A methionine on one of the target's helices is the landmark of this site, where a helical face meets the edge of a β-sheet. The target is Hit, a histidine triad domain-containing protein from the Parcubacteria group, and the design is a 66-residue minibinder. All structures and binding outcomes here come from computation, and none is a laboratory measurement.

Target sequence: MDCIFCKIIRGEEPASMVYEDEMVLGFMTPHQFHEGMCLVTSKQHIDHFMDLPEDVAVRIIQTAQKIAKNIMREFQPQRVGYVVAGFGVLHAHLNIVSMKCRHDITSKHFAYMGDNGEFQFSESHLPTAARAELDQLAARIKV

Starting binder: GIIIEVKIKSKDPLAEVLLLYMKIAREVRRKAEENGYVLINDIFTAYRDDDGVVHALLIFEPKKRQ

That methionine is the target's M50, and the binder's M22, A25, R26, R29, L39 and D42 gather around it. The binder's first helix also lies across target F49, V58 and I61, while its second strand pairs with the target's strand at Y82 and V84. Each round makes swaps in the incumbent, the best binder so far, and compares the result with it.

## Round 1: N41H+F44R

With N41H+F44R, the design is predicted to bind much worse, and the starting binder stays. No reliable complex emerges. On the binder's second strand, N41 lies against target G86 and F87, and F44 against target F49, V84 and L94. Putting a charged arginine among those nonpolar side chains is probably costly, though the histidine may contribute too.

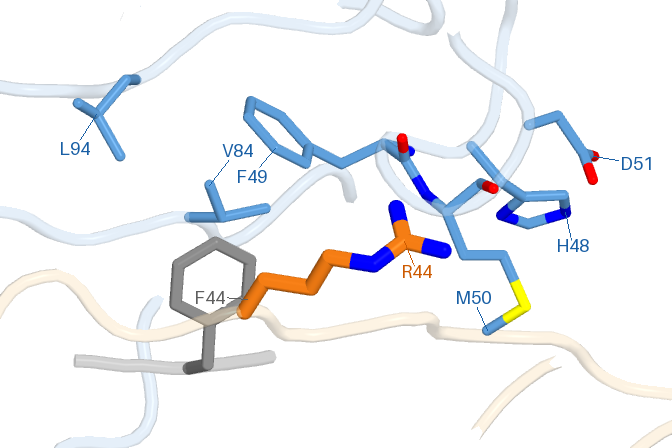
F44R, with the variant laid onto the earlier pose near target F49, V84 and L94, shows the old side chain in gray, the new in orange and the target in blue. These views use one predicted model apiece and draw its polar contacts as dashes; the text counts only contacts that most of the models share.

## Round 2: L19A

L19A is predicted to bind much worse and is dropped. The binder's helical L19 rests against target E54 and V58, and with alanine there the model finds no dependable placement. A lone methyl group probably cannot cover the surface that leucine does.

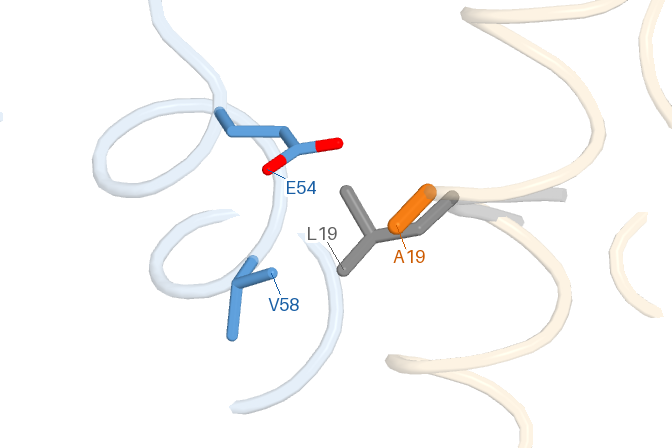
L19A is shown with target E54 and V58.

## Round 3: L18V

The L18V variant is predicted to bind better and becomes the incumbent. Leucine at this helix position touches target F49 and I61, whereas valine touches only I61. Elsewhere, binder A15 gains contact with target I61, and binder R48 with target Q65. The shorter side chain may let the helix settle more closely.

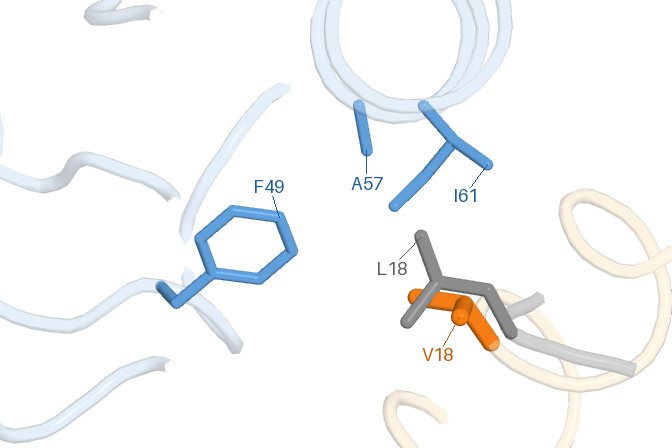
L18V is shown beside target F49, A57 and I61.

## Round 4: L39M

L39M leaves predicted binding about the same and is not kept. On the binder's second strand, methionine meets target H48 and M50 just as leucine does, suggesting that either nonpolar chain serves. Binder D42 loses its hydrogen bond to the target's M50 backbone and binder R48 leaves target Q65, at no clear cost.

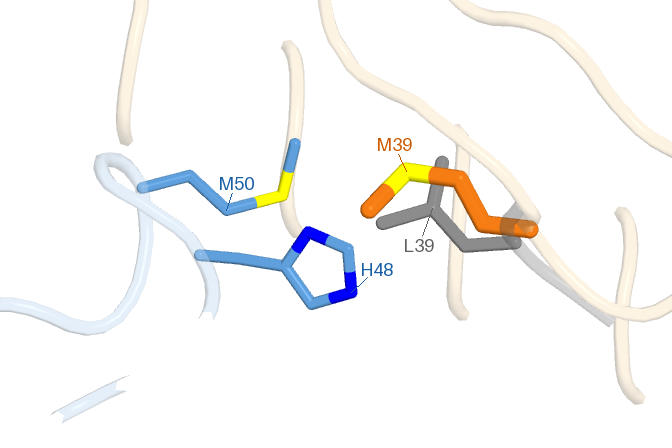
L39M appears with target H48 and M50.

## Round 5: A25V

A25V is predicted to bind worse, so alanine stays. Both residues touch target M50 from the binder's helix, and valine finds no new partner. Its branched side chain may crowd the methionine or suit the helix less well. The same D42 and R48 contacts disappear as in round 4, so those losses alone do not explain the decline.

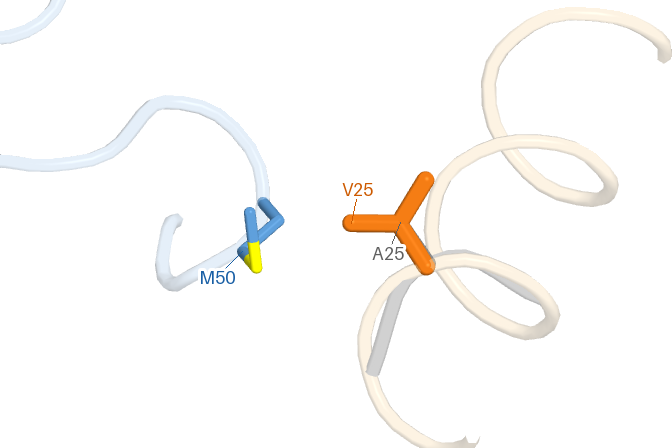
A25V is drawn next to target M50.

## Round 6: A46Y

With A46Y, predicted binding is essentially unchanged, and the incumbent stands. Tyrosine keeps this binder strand position's backbone hydrogen bond and contact with target Y82. Binder Y47 gains a hydrogen bond to target R102, while binder R26 loses its salt bridge to target E54 and binder R48 leaves target Q65. Backbone pairing may matter more here than side-chain size.

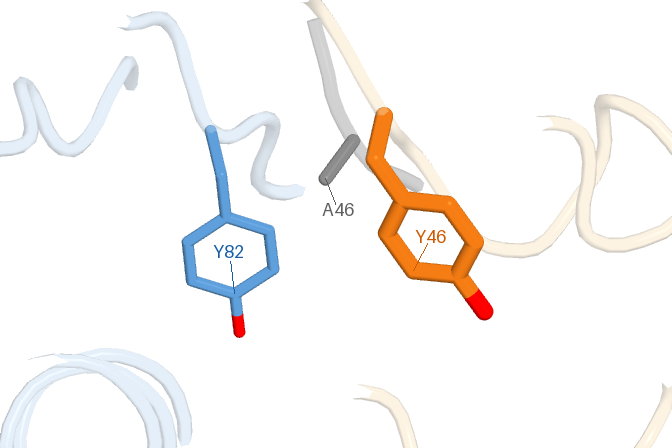
A46Y is shown against target Y82.

## Round 7: L19M

The L19M design is predicted to bind much worse and is set aside. Methionine still reaches target E54 and V58, but the surroundings shift. Binder M22 loses target F49, R26 no longer lies against target M50, and D42 loses its hydrogen bond there, although R26 gains one to the target's L52 backbone. Together with round 2, this suggests that leucine's particular shape helps seat the helix.

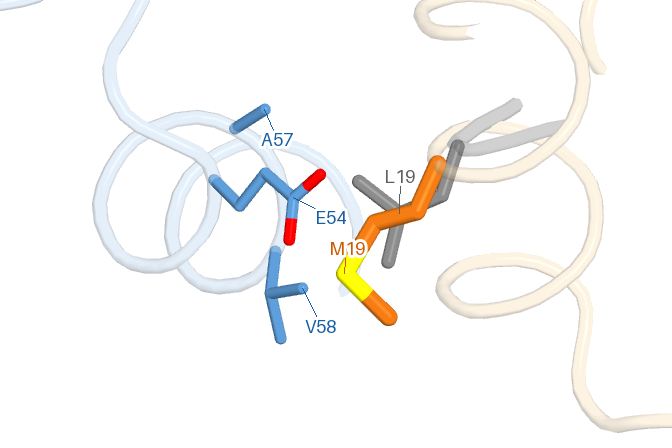
L19M is shown with target E54, A57 and V58.

## Round 8: V18L+V53I

V18L+V53I is predicted to bind worse, and neither swap is kept. The restored leucine touches target F49 again, but binder M22 loses that partner, and the contacts that binder A15 and R48 gained in round 3 vanish. Position 53, on the binder's third strand, makes no lasting target contact with either residue. The result fits a preference for valine over leucine at 18, though V53I could also matter.

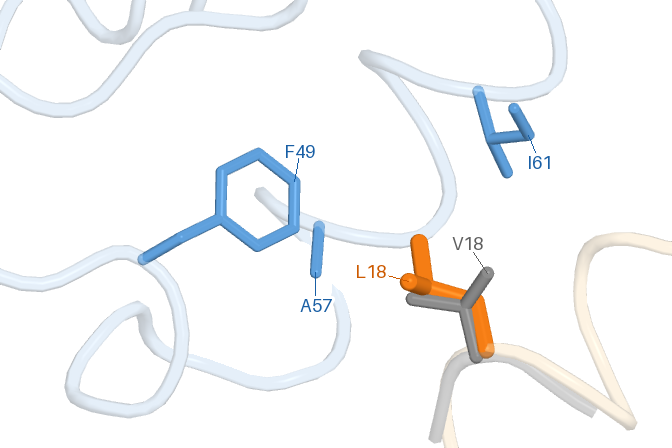
V18L appears beside target F49, A57 and I61.

## Round 9: M22S+I59L

Combining M22S+I59L gives a design predicted to bind much worse, which is discarded. It has no trustworthy docked structure. The binder's helical M22 fills the space among target F49, M50, L52 and A57, while I59, on the third strand, only grazes target F87. A small polar serine would leave that nonpolar space unfilled, making it the likelier cause, but the swaps are not separated.

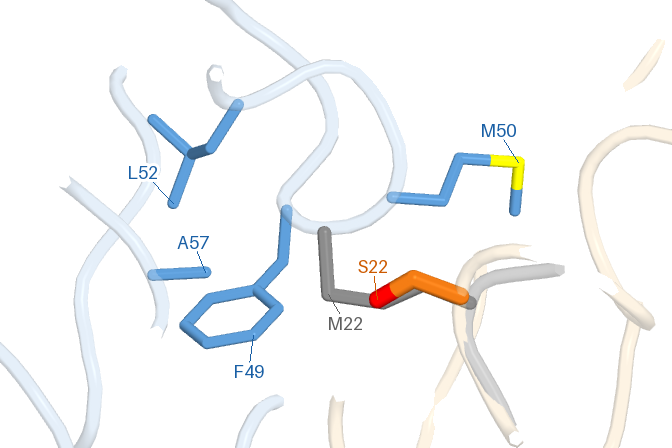
M22S is drawn among target F49, M50, L52 and A57.

## Round 10: E16Q+L19F

E16Q+L19F is predicted to bind much worse, leaving the incumbent in place. The model cannot settle on a complex. Within the binder's helix, E16 has no persistent target contact, whereas L19 meets target E54 and V58. A rigid aromatic ring may fit poorly there, in keeping with the other replacements of L19, although an effect of E16Q is not excluded.

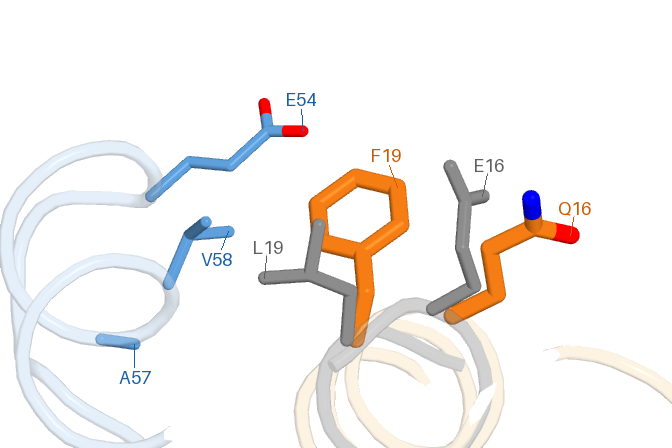
L19F and E16Q are shown with target E54, A57 and V58.

## Round 11: L14N+R29K

With L14N+R29K, the binder is predicted to bind much worse, and both swaps are dropped. Its placement becomes uncertain. Near one end of the binder's helix, L14 touches target I61, Q65 and Y82. Farther along, R29 lies against target M50 and forms a salt bridge with D51. Asparagine gives up nonpolar surface, and lysine keeps the charge but changes its geometry, so either could be responsible.

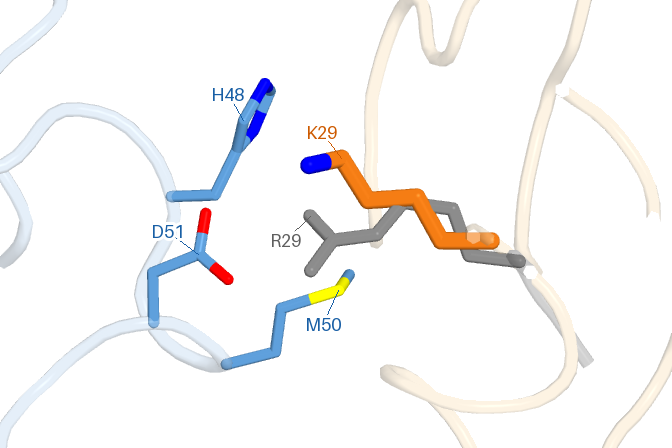
R29K is shown near target H48, M50 and D51.

## Round 12: V18T+A25L

V18T+A25L is predicted to bind much worse and is not carried forward. No credible binding arrangement is found. Threonine resembles valine in shape but brings a hydroxyl to where the binder meets target I61. Leucine adds bulk at binder position 25, beside target M50, where valine was already unfavorable. Both are plausible liabilities.

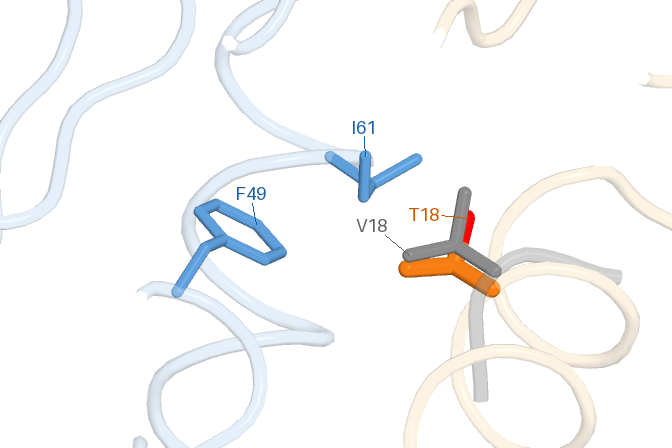
V18T appears with target F49 and I61.

## Round 13: I40V+F44M

The I40V+F44M design is predicted to bind better and takes over as the incumbent. On the binder's second strand, position 40 gives up a marginal touch on target H48. M44 keeps the backbone hydrogen bond and contact with target V84 but lacks phenylalanine's contacts with F49 and L94. Binder D42 gains a backbone hydrogen bond with target G86 and loses its bond to M50. Binder R26 also loses its salt bridge to target E54, and binder L39 leaves target H48.

Slimmer side chains may let the strands pair further, though neither swap can be credited alone.

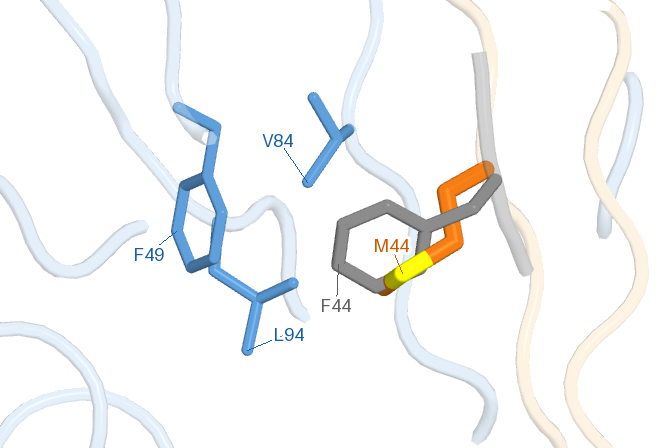
F44M is shown with target F49, V84 and L94.

## Round 14: V18T+Y47R

V18T+Y47R is predicted to bind much worse, so the incumbent remains. Binder T18 touches target F49 and I61, a nonpolar setting for a hydroxyl. On the binder's strand, Y47 lies against target R79, and arginine in its place brings two positive charges together. Binder L39 regains target H48, but L14, D42 and T45 lose their links to target Q65, G86 and I105, respectively. Charge repulsion and a misplaced polar group may both contribute.

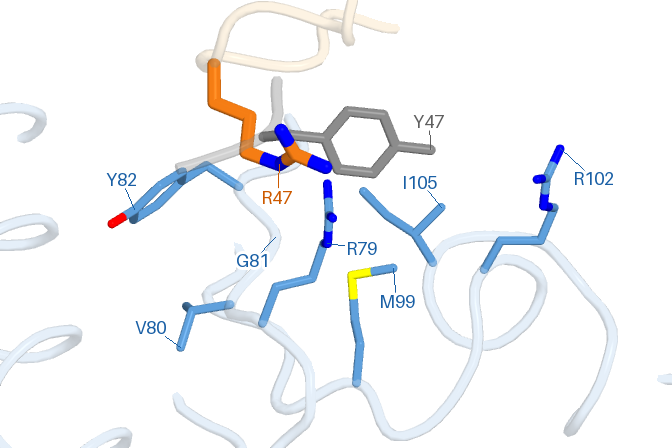
Y47R is drawn with target R79, Y82, R102, I105 and their neighbors.

## Round 15: D12L

D12L makes no appreciable difference to predicted binding and is not adopted. This binder loop position has no sustained target contact as either aspartate or leucine, which probably explains the tolerance. Binder L39 regains target H48 without evident benefit.

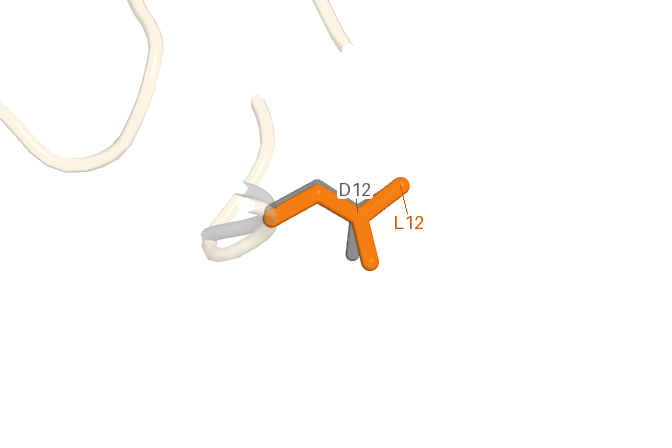
D12L is shown with no target residue close enough to draw.

## Round 16: D42E+K64R

With D42E+K64R, the design is predicted to bind better, and it becomes the incumbent. Binder E42 keeps aspartate's contact with target M50 and its backbone pairing with G86. It adds hydrogen bonds to the target's F49 and M50 backbone, along with contacts to F49 and V84. Binder V18 also now touches target F49.

Glutamate's extra methylene seems to bring the carboxylate within better reach of those backbone amides. Binder loop position 64 stays clear of the target, so the contacts point to D42E, although it is not tested alone.

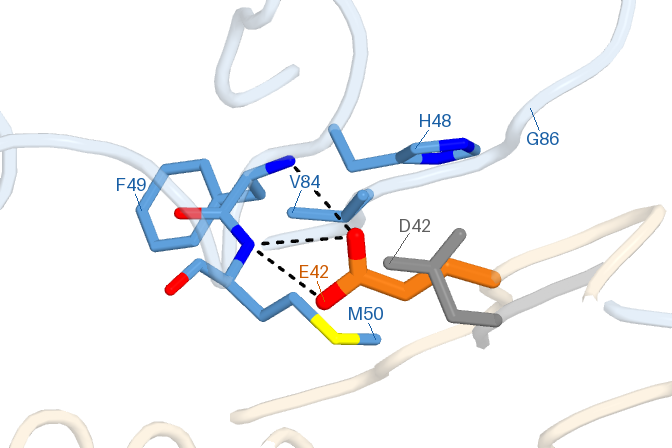
D42E is shown among target H48, F49, M50, V84 and G86.

## Round 17: M22F

M22F is predicted to bind worse, and methionine is retained. Phenylalanine meets the same target residues, F49, M50, L52 and A57, but binder V18 loses its contact with F49. The stiff ring may hold the helix slightly away, where a flexible methionine can conform to the surface.

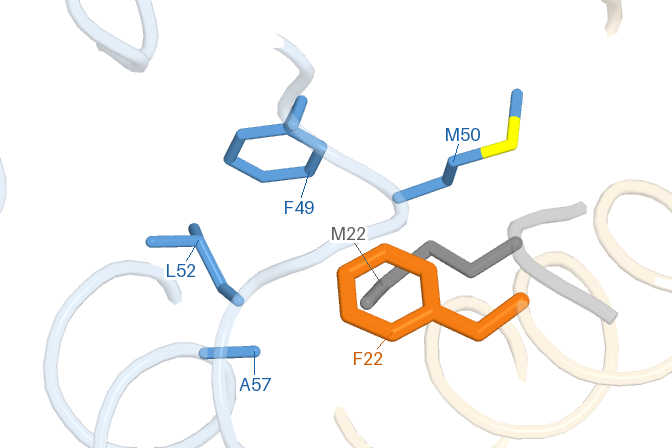
M22F appears among target F49, M50, L52 and A57.

## Round 18: E42D+M44L

E42D+M44L is predicted to bind much worse and is rejected. Binder D42 retains only its contact with target M50, losing the hydrogen bonds to F49, M50 and G86 and the contacts with F49 and V84. Binder L44 interacts with target V84 as methionine does, while binder V18 loses target F49. The shortened acid probably accounts for some of the decline, but leucine's branching may also disturb the strand.

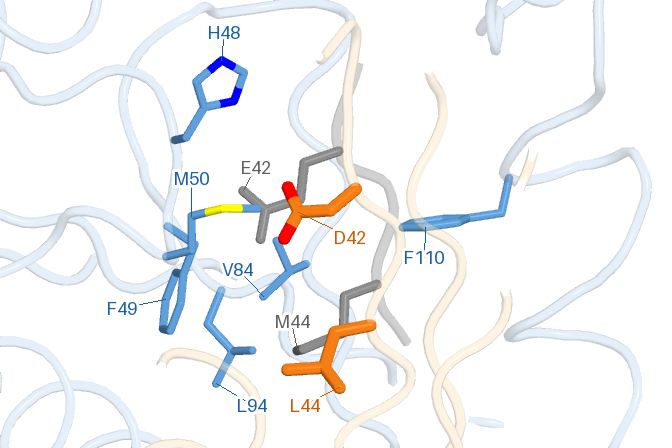
E42D and M44L are shown with target H48, F49, M50, V84, L94 and F110.

## What the target wants

The best design is the incumbent from round 16, carrying L18V+I40V+D42E+F44M+K64R. It is predicted to bind much better than the starting binder, and its interface is modelled with confidence.

Final binder: GIIIEVKIKSKDPLAEVVLLYMKIAREVRRKAEENGYVLVNEIMTAYRDDDGVVHALLIFEPKRRQ

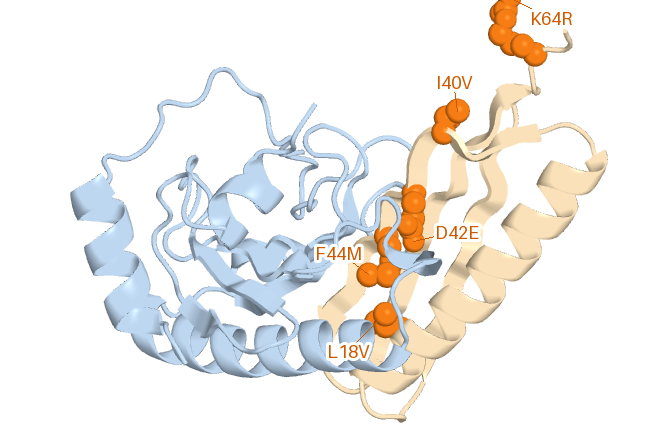
The whole final complex has the target in pale blue, the binder in pale orange and the side chains that differ from the start as orange spheres.

On the binder's helix, the predictions favor closely fitted nonpolar side chains: valine at 18 against target F49 and I61, leucine at 19 against target E54 and V58, flexible methionine at 22 beside target F49 and M50, and small alanine at 25. Position 19 looks especially strict. Binder L14 and the salt bridge from R29 to target D51 also appear worth keeping, though they were only changed together.

On the binder's strand, the predictions favor backbone pairing from positions 42, 44 and 46 to target G86, V84 and Y82. The best combination has glutamate at 42, reaching the target's F49 and M50 backbone, and methionine at 44. Binder positions 12, 39 and 46 tolerate the alternatives tried, with no predicted gain.

The predictions argue against replacing binder L19 or adding bulk at 18, 22 or 25. Less certainly, since these come from paired swaps, they disfavor polar residues at 14, 18 and 22, arginine at 44, and a positive charge at 47 facing target R79.